# Mutating a minibinder against an IraD/Gp25-like domain-containing protein

The binder covers a surface of the IraD/Gp25-like domain-containing protein made largely of loops, with one helix alongside. Exposed aromatic and aliphatic side chains lie there among charged ones. All structures described here are computed, and the effect of each mutation is inferred from a predicted complex rather than measured.

Target sequence: MNYKRTLALNPDGSFRVENGSPVWIDGAAAVEQELRTMLATIRGEDPFDEDHGLPVFEISGSPPAVVERGVRNTLLSDDRVASVDTVDVSDPGANRVTDVDVQVTLVDGEQLEFTSGVQA

Starting binder, 75 residues: SRKIIKEVLREFVKELLENMDNIEEVVDKGVKKVLEIEKKNKGAALKIYKKMYILLRTAQSDPSKIEEKLEKLLN

Computed backbone of the complex, before any changes:
Amino acid sequence: MNYKRTLALNPDGSFRVENGSPVWIDGAAAVEQELRTMLATIRGEDPFDEDHGLPVFEISGSPPAVVERGVRNTLLSDDRVASVDTVDVSDPGANRVTDVDVQVTLVDGEQLEFTSGVQA
Amino acid sequence: SRKIIKEVLREFVKELLENMDNIEEVVDKGVKKVLEIEKKNKGAALKIYKKMYILLRTAQSDPSKIEEKLEKLLN
Repeated sequence: MNYKRTLALNPDGSFRVENGSPVWIDGAAAVEQELRTMLATIRGEDPFDEDHGLPVFEISGSPPAVVERGVRNTLLSDDRVASVDTVDVSDPGANRVTDVDVQVTLVDGEQLEFTSGVQA
Repeated sequence: SRKIIKEVLREFVKELLENMDNIEEVVDKGVKKVLEIEKKNKGAALKIYKKMYILLRTAQSDPSKIEEKLEKLLN
């Protein structure tokens, strides 16, 4: 299964540019970037897709199990994700950002593993 | 800088709609413009990048919604 090509993003949301040209990514890297972007987006922030993003207001200040459920459900909303194998929620840091370690299996059988900062 | 953000995004959408079979060239052209803006105003450039990404995803998913999405992003 081929995943759509997309633009590589820097952490601040700007486009990654090399030699004056934007960088295109595809496959598992493109899916990982979209999942990271979705976890960083506050649900309701996009007026055209109010269901896109993490339900930050529902999980903020919640126990780790509630945060895990919110992250899991958010990742499963992407139809390229076949299963969410691991969601490991760390204790919050000083700025109310917690690291979440994630493993997912994609519909083509490929596995992604990454860590994302989530506001909780 | 609101004026420059609107100009770049309107031009980007016009180019997308006129060149749907060559989206990568449209994006390359748009990025070159944003890179020039970034030299003078990094905040404006970042706003443009984020909105361009949303518009690109819209073009790849449902082109009929690009203009509606643009107007919401310019508000």

Binder helices 2 and 3 make most of the initial contacts. Their Val27, Val31, Tyr49, Met52, Tyr53 and Leu56 cover a hydrophobic patch formed by target Leu7, Leu9, Phe15, Pro22 and Trp24. Salt bridges join binder Glu24 to target Arg5 and binder Arg57 to target Glu34, while Lys72 on binder helix 4 rests against target Phe48.

Every mutation is in the binder. Each mutant is built from, and compared with, the best design so far, called the working design.

## 1. p.Glu24Ala and p.Lys72Arg

For p.Glu24Ala with p.Lys72Arg, predicted binding stays put. On helix 2, alanine gives up the salt bridge to target Arg5 but still touches target Trp24. Arg72 reaches target Pro47 as well as Phe48, and binder Arg57 gains a salt bridge to target Asp46. These gains may offset the loss. Neither mutation is kept.

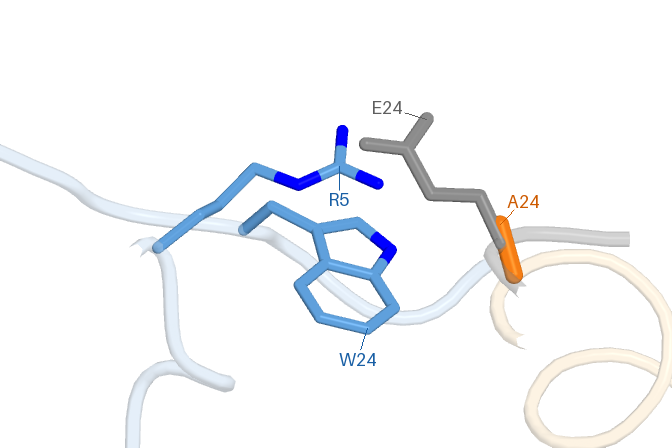
The p.Glu24Ala site, with the old side chain in gray, the new one in orange, and target Arg5 and Trp24 in blue. The close-ups each come from a single predicted structure, whose polar contacts are dashed; a bond that most other predictions lack is treated as absent in the text.

## 2. p.Leu35Phe and p.Gln60Glu

Under p.Leu35Phe and p.Gln60Glu, interaction with the target is predicted to be disfavoured. In the working design, Leu35 on helix 2 touches target Val17, and Gln60 on helix 3 forms backbone hydrogen bonds with target Lys4 and Arg5. The mutant cannot be placed reliably, so either the larger ring or the new charge could be responsible. Both are dropped.

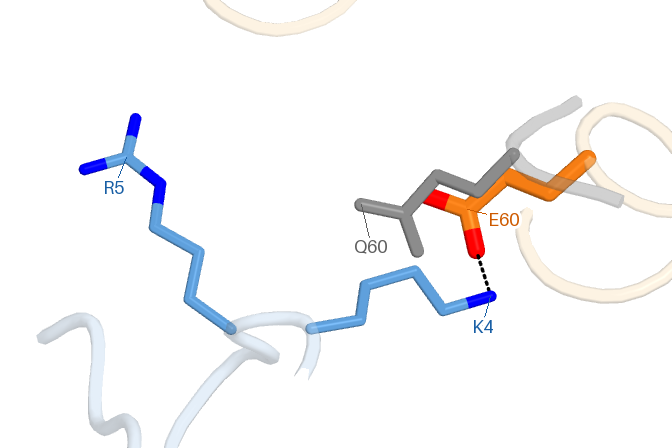
Binder p.Gln60Glu beside target Lys4 and Arg5.

## 3. p.Tyr49Leu and p.Gln60Val

With p.Tyr49Leu and p.Gln60Val, the modelled association seems to deteriorate sharply. Tyr49 on helix 3 lies against target Ser14 and Phe15, where a shorter, branched leucine may fit poorly, and valine lacks the amide of Gln60. No dependable arrangement emerges to show the new contacts, and the starting sequence remains the working design.

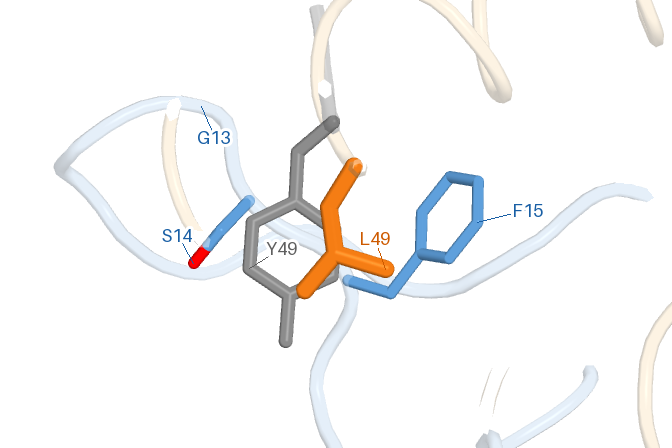
Binder p.Tyr49Leu with target Gly13, Ser14 and Phe15.

## 4. p.Gln60Val

With p.Gln60Val alone, the predicted complex seems about as tightly bound. Valine makes no persistent target contact, and binder Tyr53 loses its hydrogen bonds to target Thr6 and Glu34. Helix 2, however, adds packing against target Gly20 and Pro22, and binder Arg57 pairs with target Asp46. The mutation is not kept, but its neutrality points to p.Tyr49Leu, alone or in combination, as the liability in mutant 3.

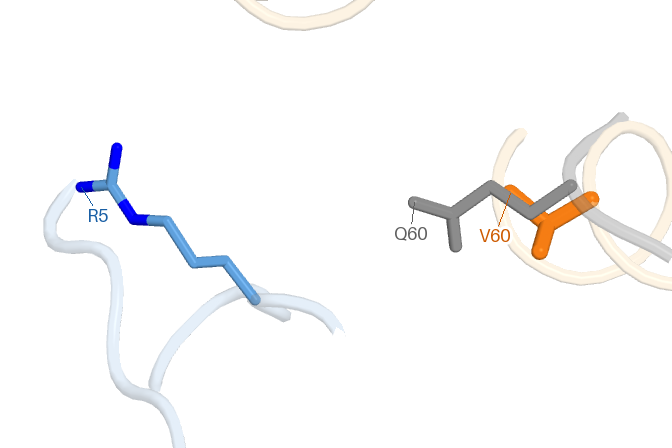
Binder p.Gln60Val next to target Arg5.

## 5. p.Lys50Arg

For p.Lys50Arg, computed binding stays about level. Lys50 on helix 3 only grazes target Asp12 and Gly13, arginine finds no regular partner, and binder Leu46 loses touch with target Gly13. Exchanging two positive side chains appears to matter little when neither is engaged. The working design retains lysine.

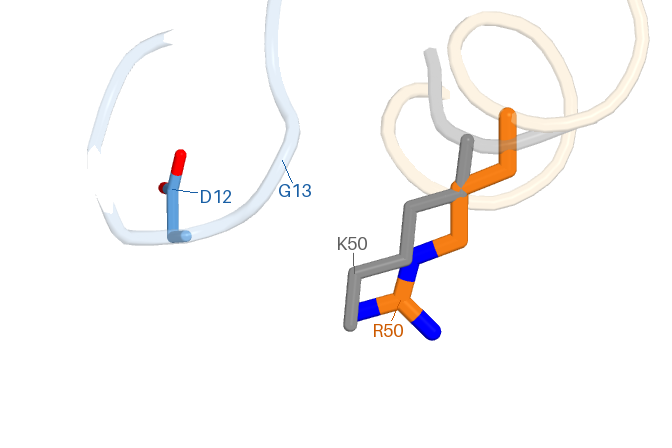
Binder p.Lys50Arg near target Asp12 and Gly13.

## 6. p.Lys69Arg

Under p.Lys69Arg, interaction with the target is expected to be favoured. Lysine at this helix 4 position scarcely reaches target Phe48, whereas arginine packs against it, as binder Ile54 now does too. The flat guanidinium group is well suited to an aromatic ring, which may outweigh the hydrogen bond lost between binder Tyr53 and target Glu34. The mutation joins the working design.

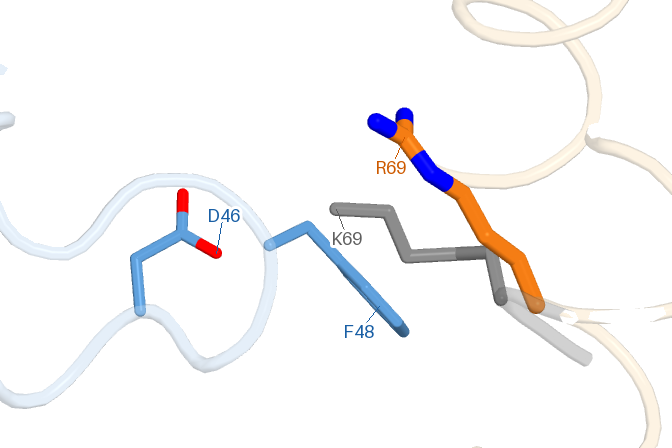
Binder p.Lys69Arg with target Asp46 and Phe48.

## 7. p.Glu24Gln, p.Val27Thr, p.Leu56Tyr and p.Lys72Leu

With p.Glu24Gln, p.Val27Thr, p.Leu56Tyr and p.Lys72Leu, the predicted association seems to deteriorate greatly. Binder Val27 and Leu56 both cover target Leu7 and Trp24, so their replacements would bring hydroxyl groups and extra bulk to a hydrophobic patch. Gln24 lacks the charge that pairs with target Arg5, and Leu72 shortens a side chain that reaches target Phe48. Without a trustworthy model of the complex, these remain possibilities. None is kept.

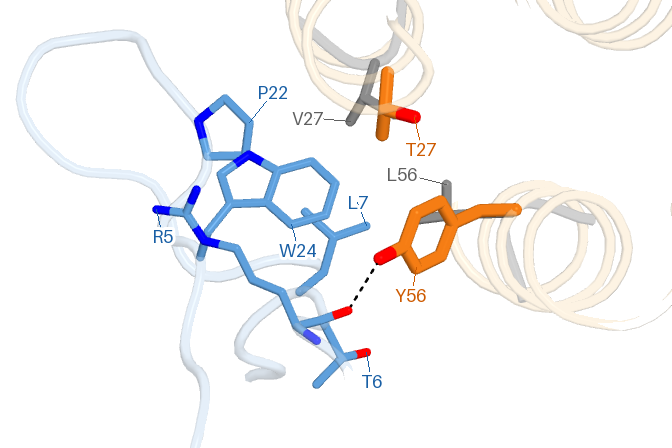
Binder p.Leu56Tyr and p.Val27Thr among target residues including Leu7, Pro22 and Trp24.

## 8. p.Arg57Lys and p.Arg69Lys

With p.Arg57Lys and p.Arg69Lys, the computed complex seems more loosely bound. Lys57 on helix 3 preserves the salt bridge to target Glu34, but Lys69 again only brushes target Phe48. Undoing the gain of mutant 6 could be explanation enough, although a cost at position 57 is not excluded. Both arginines stay.

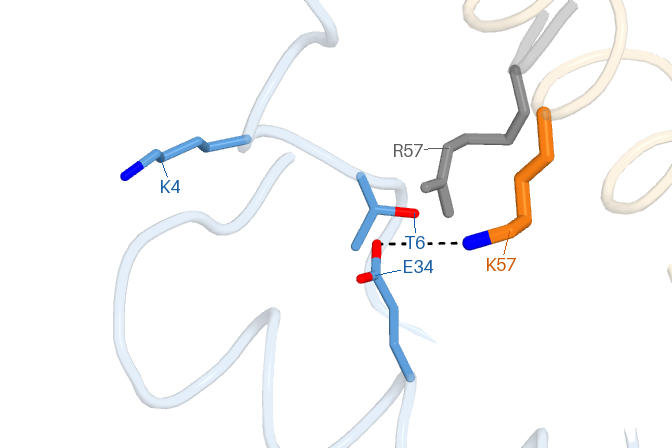
Binder p.Arg57Lys with target Lys4, Thr6 and Glu34.

## 9. p.Lys50Phe and p.Leu73Tyr

For p.Lys50Phe with p.Leu73Tyr, predicted binding goes down steeply. Leu73 sits against target Phe48 in the working design, and tyrosine may crowd this helix 4 contact. Phe50 replaces a positive charge near target Asp12 with a nonpolar ring. The mutant's placement is too uncertain to support either explanation, and it is set aside.

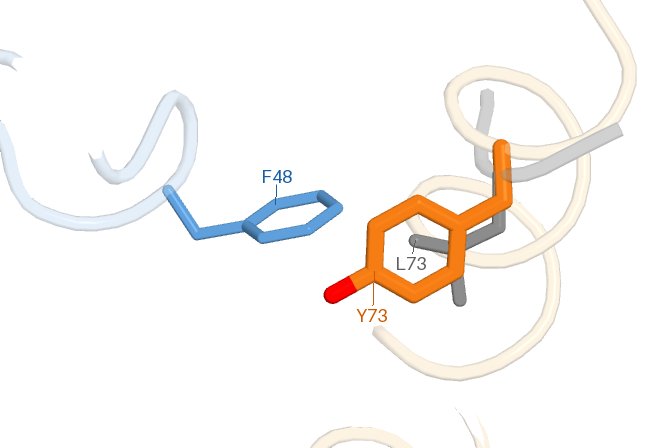
Binder p.Leu73Tyr beside target Phe48.

## 10. p.Lys50Arg, p.Lys51Gly, p.Leu70Ala and p.Leu73Met

Under p.Lys50Arg, p.Lys51Gly, p.Leu70Ala and p.Leu73Met, interaction is predicted to be strongly favoured. Where lysine skimmed target Asp12 and Gly13, Arg50 forms a salt bridge with target Asp46 and lies against target Phe48 and His52. Met73 maintains contact with target Phe48, binder Leu9 joins it, and Gly51 just reaches the same residue. Ala70 stays outside the interface. Some contacts lapse elsewhere, including the hydrogen bond from binder Asp28 to target Ser21.

Because p.Lys50Arg alone is neutral in mutant 5, its new role appears to depend on context, perhaps on room left by the smaller residues at 51 and 70. All four mutations are carried forward, and none can take sole credit.

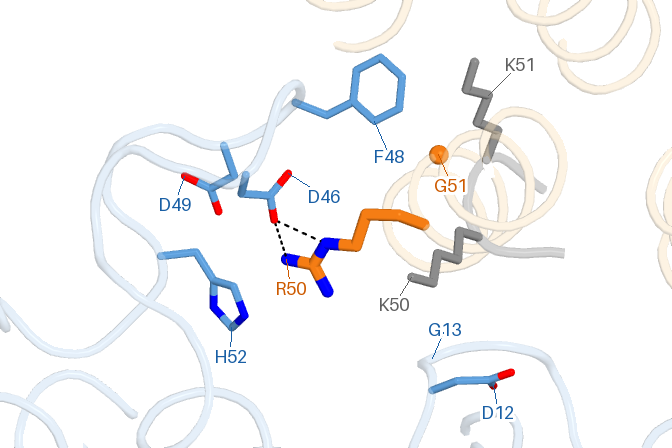
Binder p.Lys50Arg and p.Lys51Gly with target Asp12, Gly13, Asp46, Phe48, Asp49 and His52.

## 11. p.Leu9Ser

With p.Leu9Ser, the computed association seems to deteriorate severely. Leucine on binder helix 1 reaches target Phe48, whereas the small, polar serine makes no lasting contact. Binder Arg50 also loses packing against target Asp46 and His52. This single mutation suggests that leucine both covers the aromatic ring and helps organize its neighbours. Leucine is retained.

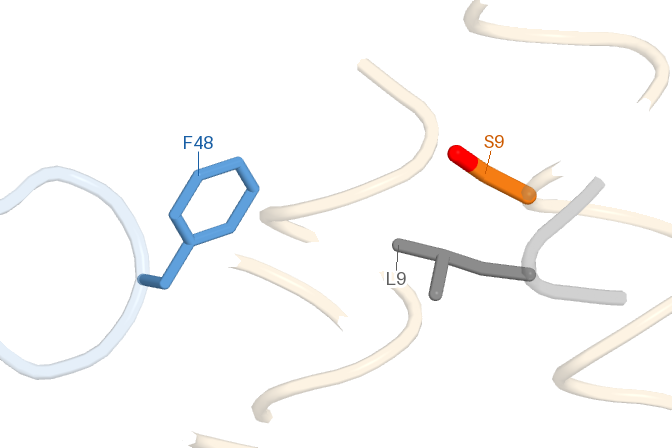
Binder p.Leu9Ser near target Phe48.

## 12. p.Leu9Phe, p.Leu46Gln, p.Lys47Asp and p.Gln60Asp

With p.Leu9Phe, p.Leu46Gln, p.Lys47Asp and p.Gln60Asp, the modelled complex seems far more loosely bound. Binder positions 9 and 50 both stop packing against target Phe48. On helix 3, Gln46 only grazes target Asp12, where leucine covered it and target Ser14, and Asp47 loses lysine's light touch on target Pro47 and Phe48. Asp60 trades a hydrogen bond with target Arg5 for one with target Lys4. Disruption around target Phe48 is a plausible cause, and the set is discarded.

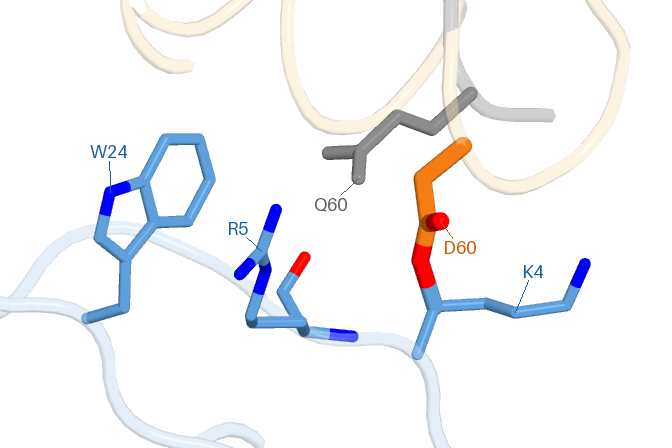
Binder p.Gln60Asp with target Lys4, Arg5 and Trp24.

## 13. p.Val31Trp and p.Met73Trp

For p.Val31Trp with p.Met73Trp, expected binding goes down a long way. Val31 on helix 2 fits against target Phe15 and Pro22, but tryptophan meets target Leu7 and Trp24 instead, and the whole binder shifts. Trp73 still touches target Phe48 and adds a hydrogen bond to its backbone, while binder Glu24 loses packing against target Arg5 and Trp24. The added bulk seems incompatible with the original fit. Neither mutation is kept.

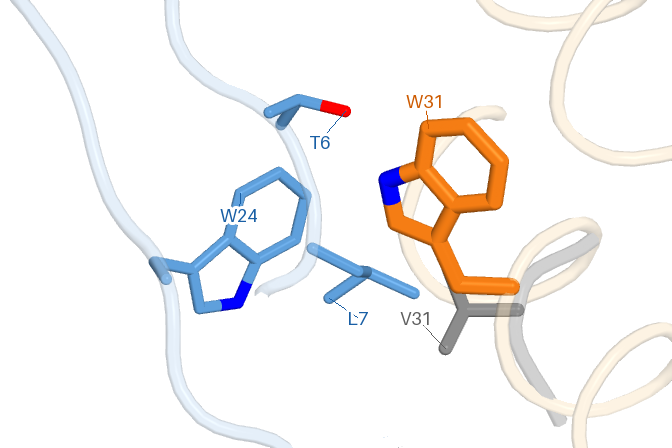
Binder p.Val31Trp with target Thr6, Leu7 and Trp24, the old binder superimposed on the new pose.

## 14. p.Leu9Glu and p.Val31Trp

Under p.Leu9Glu and p.Val31Trp, interaction is predicted to be heavily disfavoured. No reliable bound structure results. Judging from the working design, glutamate would put a negative charge beside target Phe48, and tryptophan would crowd target Phe15 and Pro22, disturbing both hydrophobic regions at once. The working design is unchanged.

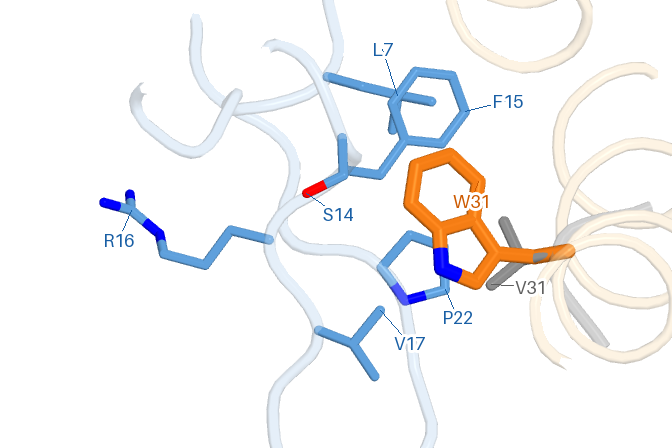
Binder p.Val31Trp, superimposed on the earlier design's pose, with target residues including Phe15, Val17 and Pro22.

## 15. p.Tyr49Met and p.Thr58Val

With p.Tyr49Met and p.Thr58Val, the predicted association seems to improve. Met49 contacts target Ser14 and Phe15 as tyrosine does, and position 58, also on helix 3, has no regular target partner before or after. Hydrogen bonds appear from binder Tyr53 to target Gln33 and from binder Arg69 to the backbone of target Phe48, and binder Glu38 no longer sits close to the like-charged target Asp12. Flexible methionine may let the helix settle better, or valine may act within the binder. Both mutations are carried forward.

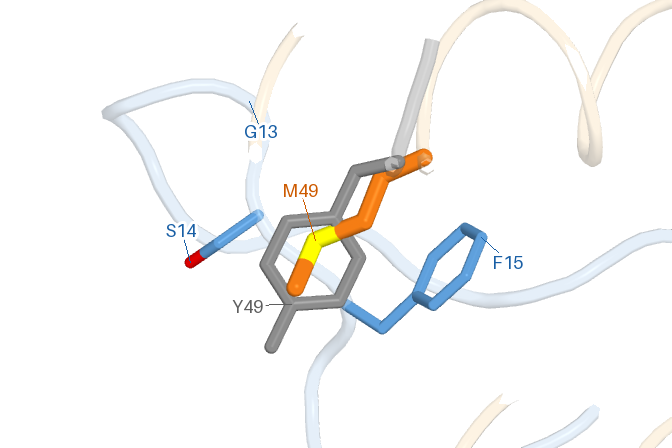
Binder p.Tyr49Met beside target Gly13, Ser14 and Phe15.

## 16. p.Met49Phe and p.Arg69Lys

With p.Met49Phe and p.Arg69Lys, the predicted complex seems more loosely bound. Phe49 keeps the contacts with target Ser14 and Phe15. Lys69, however, loses both the hydrogen bond to the backbone of target Phe48 and a salt bridge to target Asp49, and binder Leu56 comes away from target Trp24. The result agrees with the earlier preference for Arg69, though phenylalanine may contribute. Both mutations are dropped.

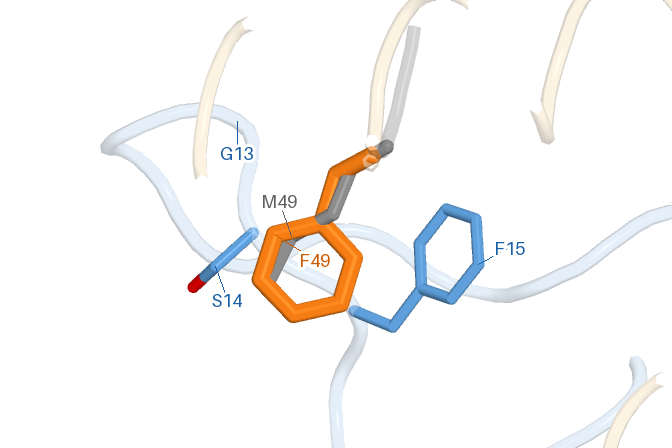
Binder p.Met49Phe with target Gly13, Ser14 and Phe15.

## 17. p.Lys47Ile

For p.Lys47Ile, modelled binding stays roughly where it is. Isoleucine on helix 3 turns a glancing contact with target Phe48 into direct packing. The contacts do not explain why this brings no gain, and the mutation is not adopted.

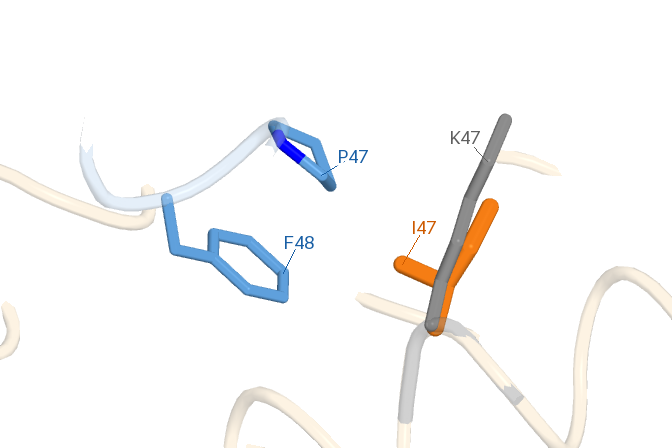
Binder p.Lys47Ile next to target Pro47 and Phe48.

## The resulting design

The best design overall is mutant 15, which is predicted to bind far better than the start and has a confidently modelled interface. It carries p.Tyr49Met, p.Lys50Arg, p.Lys51Gly, p.Thr58Val, p.Lys69Arg, p.Leu70Ala and p.Leu73Met.

Final binder: SRKIIKEVLREFVKELLENMDNIEEVVDKGVKKVLEIEKKNKGAALKIMRGMYILLRVAQSDPSKIEERAEKMLN

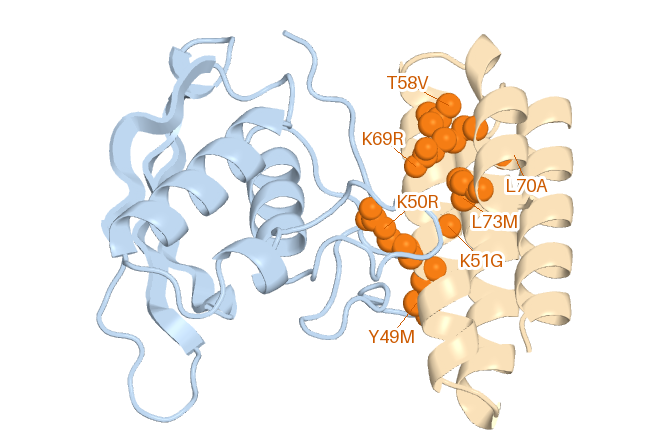
The whole final complex, with the target in pale blue, the binder in pale orange and side chains that differ from the start as orange spheres.

## What this target wants from a binder

The predictions favour covering two hydrophobic regions. The patch around target Leu7, Phe15, Pro22 and Trp24 suits moderately sized nonpolar side chains: binder Val27, Val31, Met52 and Leu56. Binder position 49 accommodates tyrosine and fares best as methionine, introduced together with Val58. The second region, target Phe48, is best enclosed by binder Leu9, Ile54 and Met73 together with Arg50 and Arg69. These arginines both contact that residue and pair with its acidic neighbours, target Asp46 and Asp49, although Arg50 does so only in designs that also carry Gly51, Arg69 and Ala70.

Around these regions, binder Glu24, Lys42 and Arg57 pair with target Arg5, Asp12 and Glu34, and binder Tyr53 hydrogen-bonds to target Gln33 and Glu34. Some polar contacts appear replaceable, notably those of binder Glu24 and Gln60.

The predictions argue most directly against serine at binder position 9 and lysine at 69. Combined mutants also caution against glutamate or phenylalanine at 9, leucine at 49, and bulky aromatic side chains at 31, 50, 56 and 73.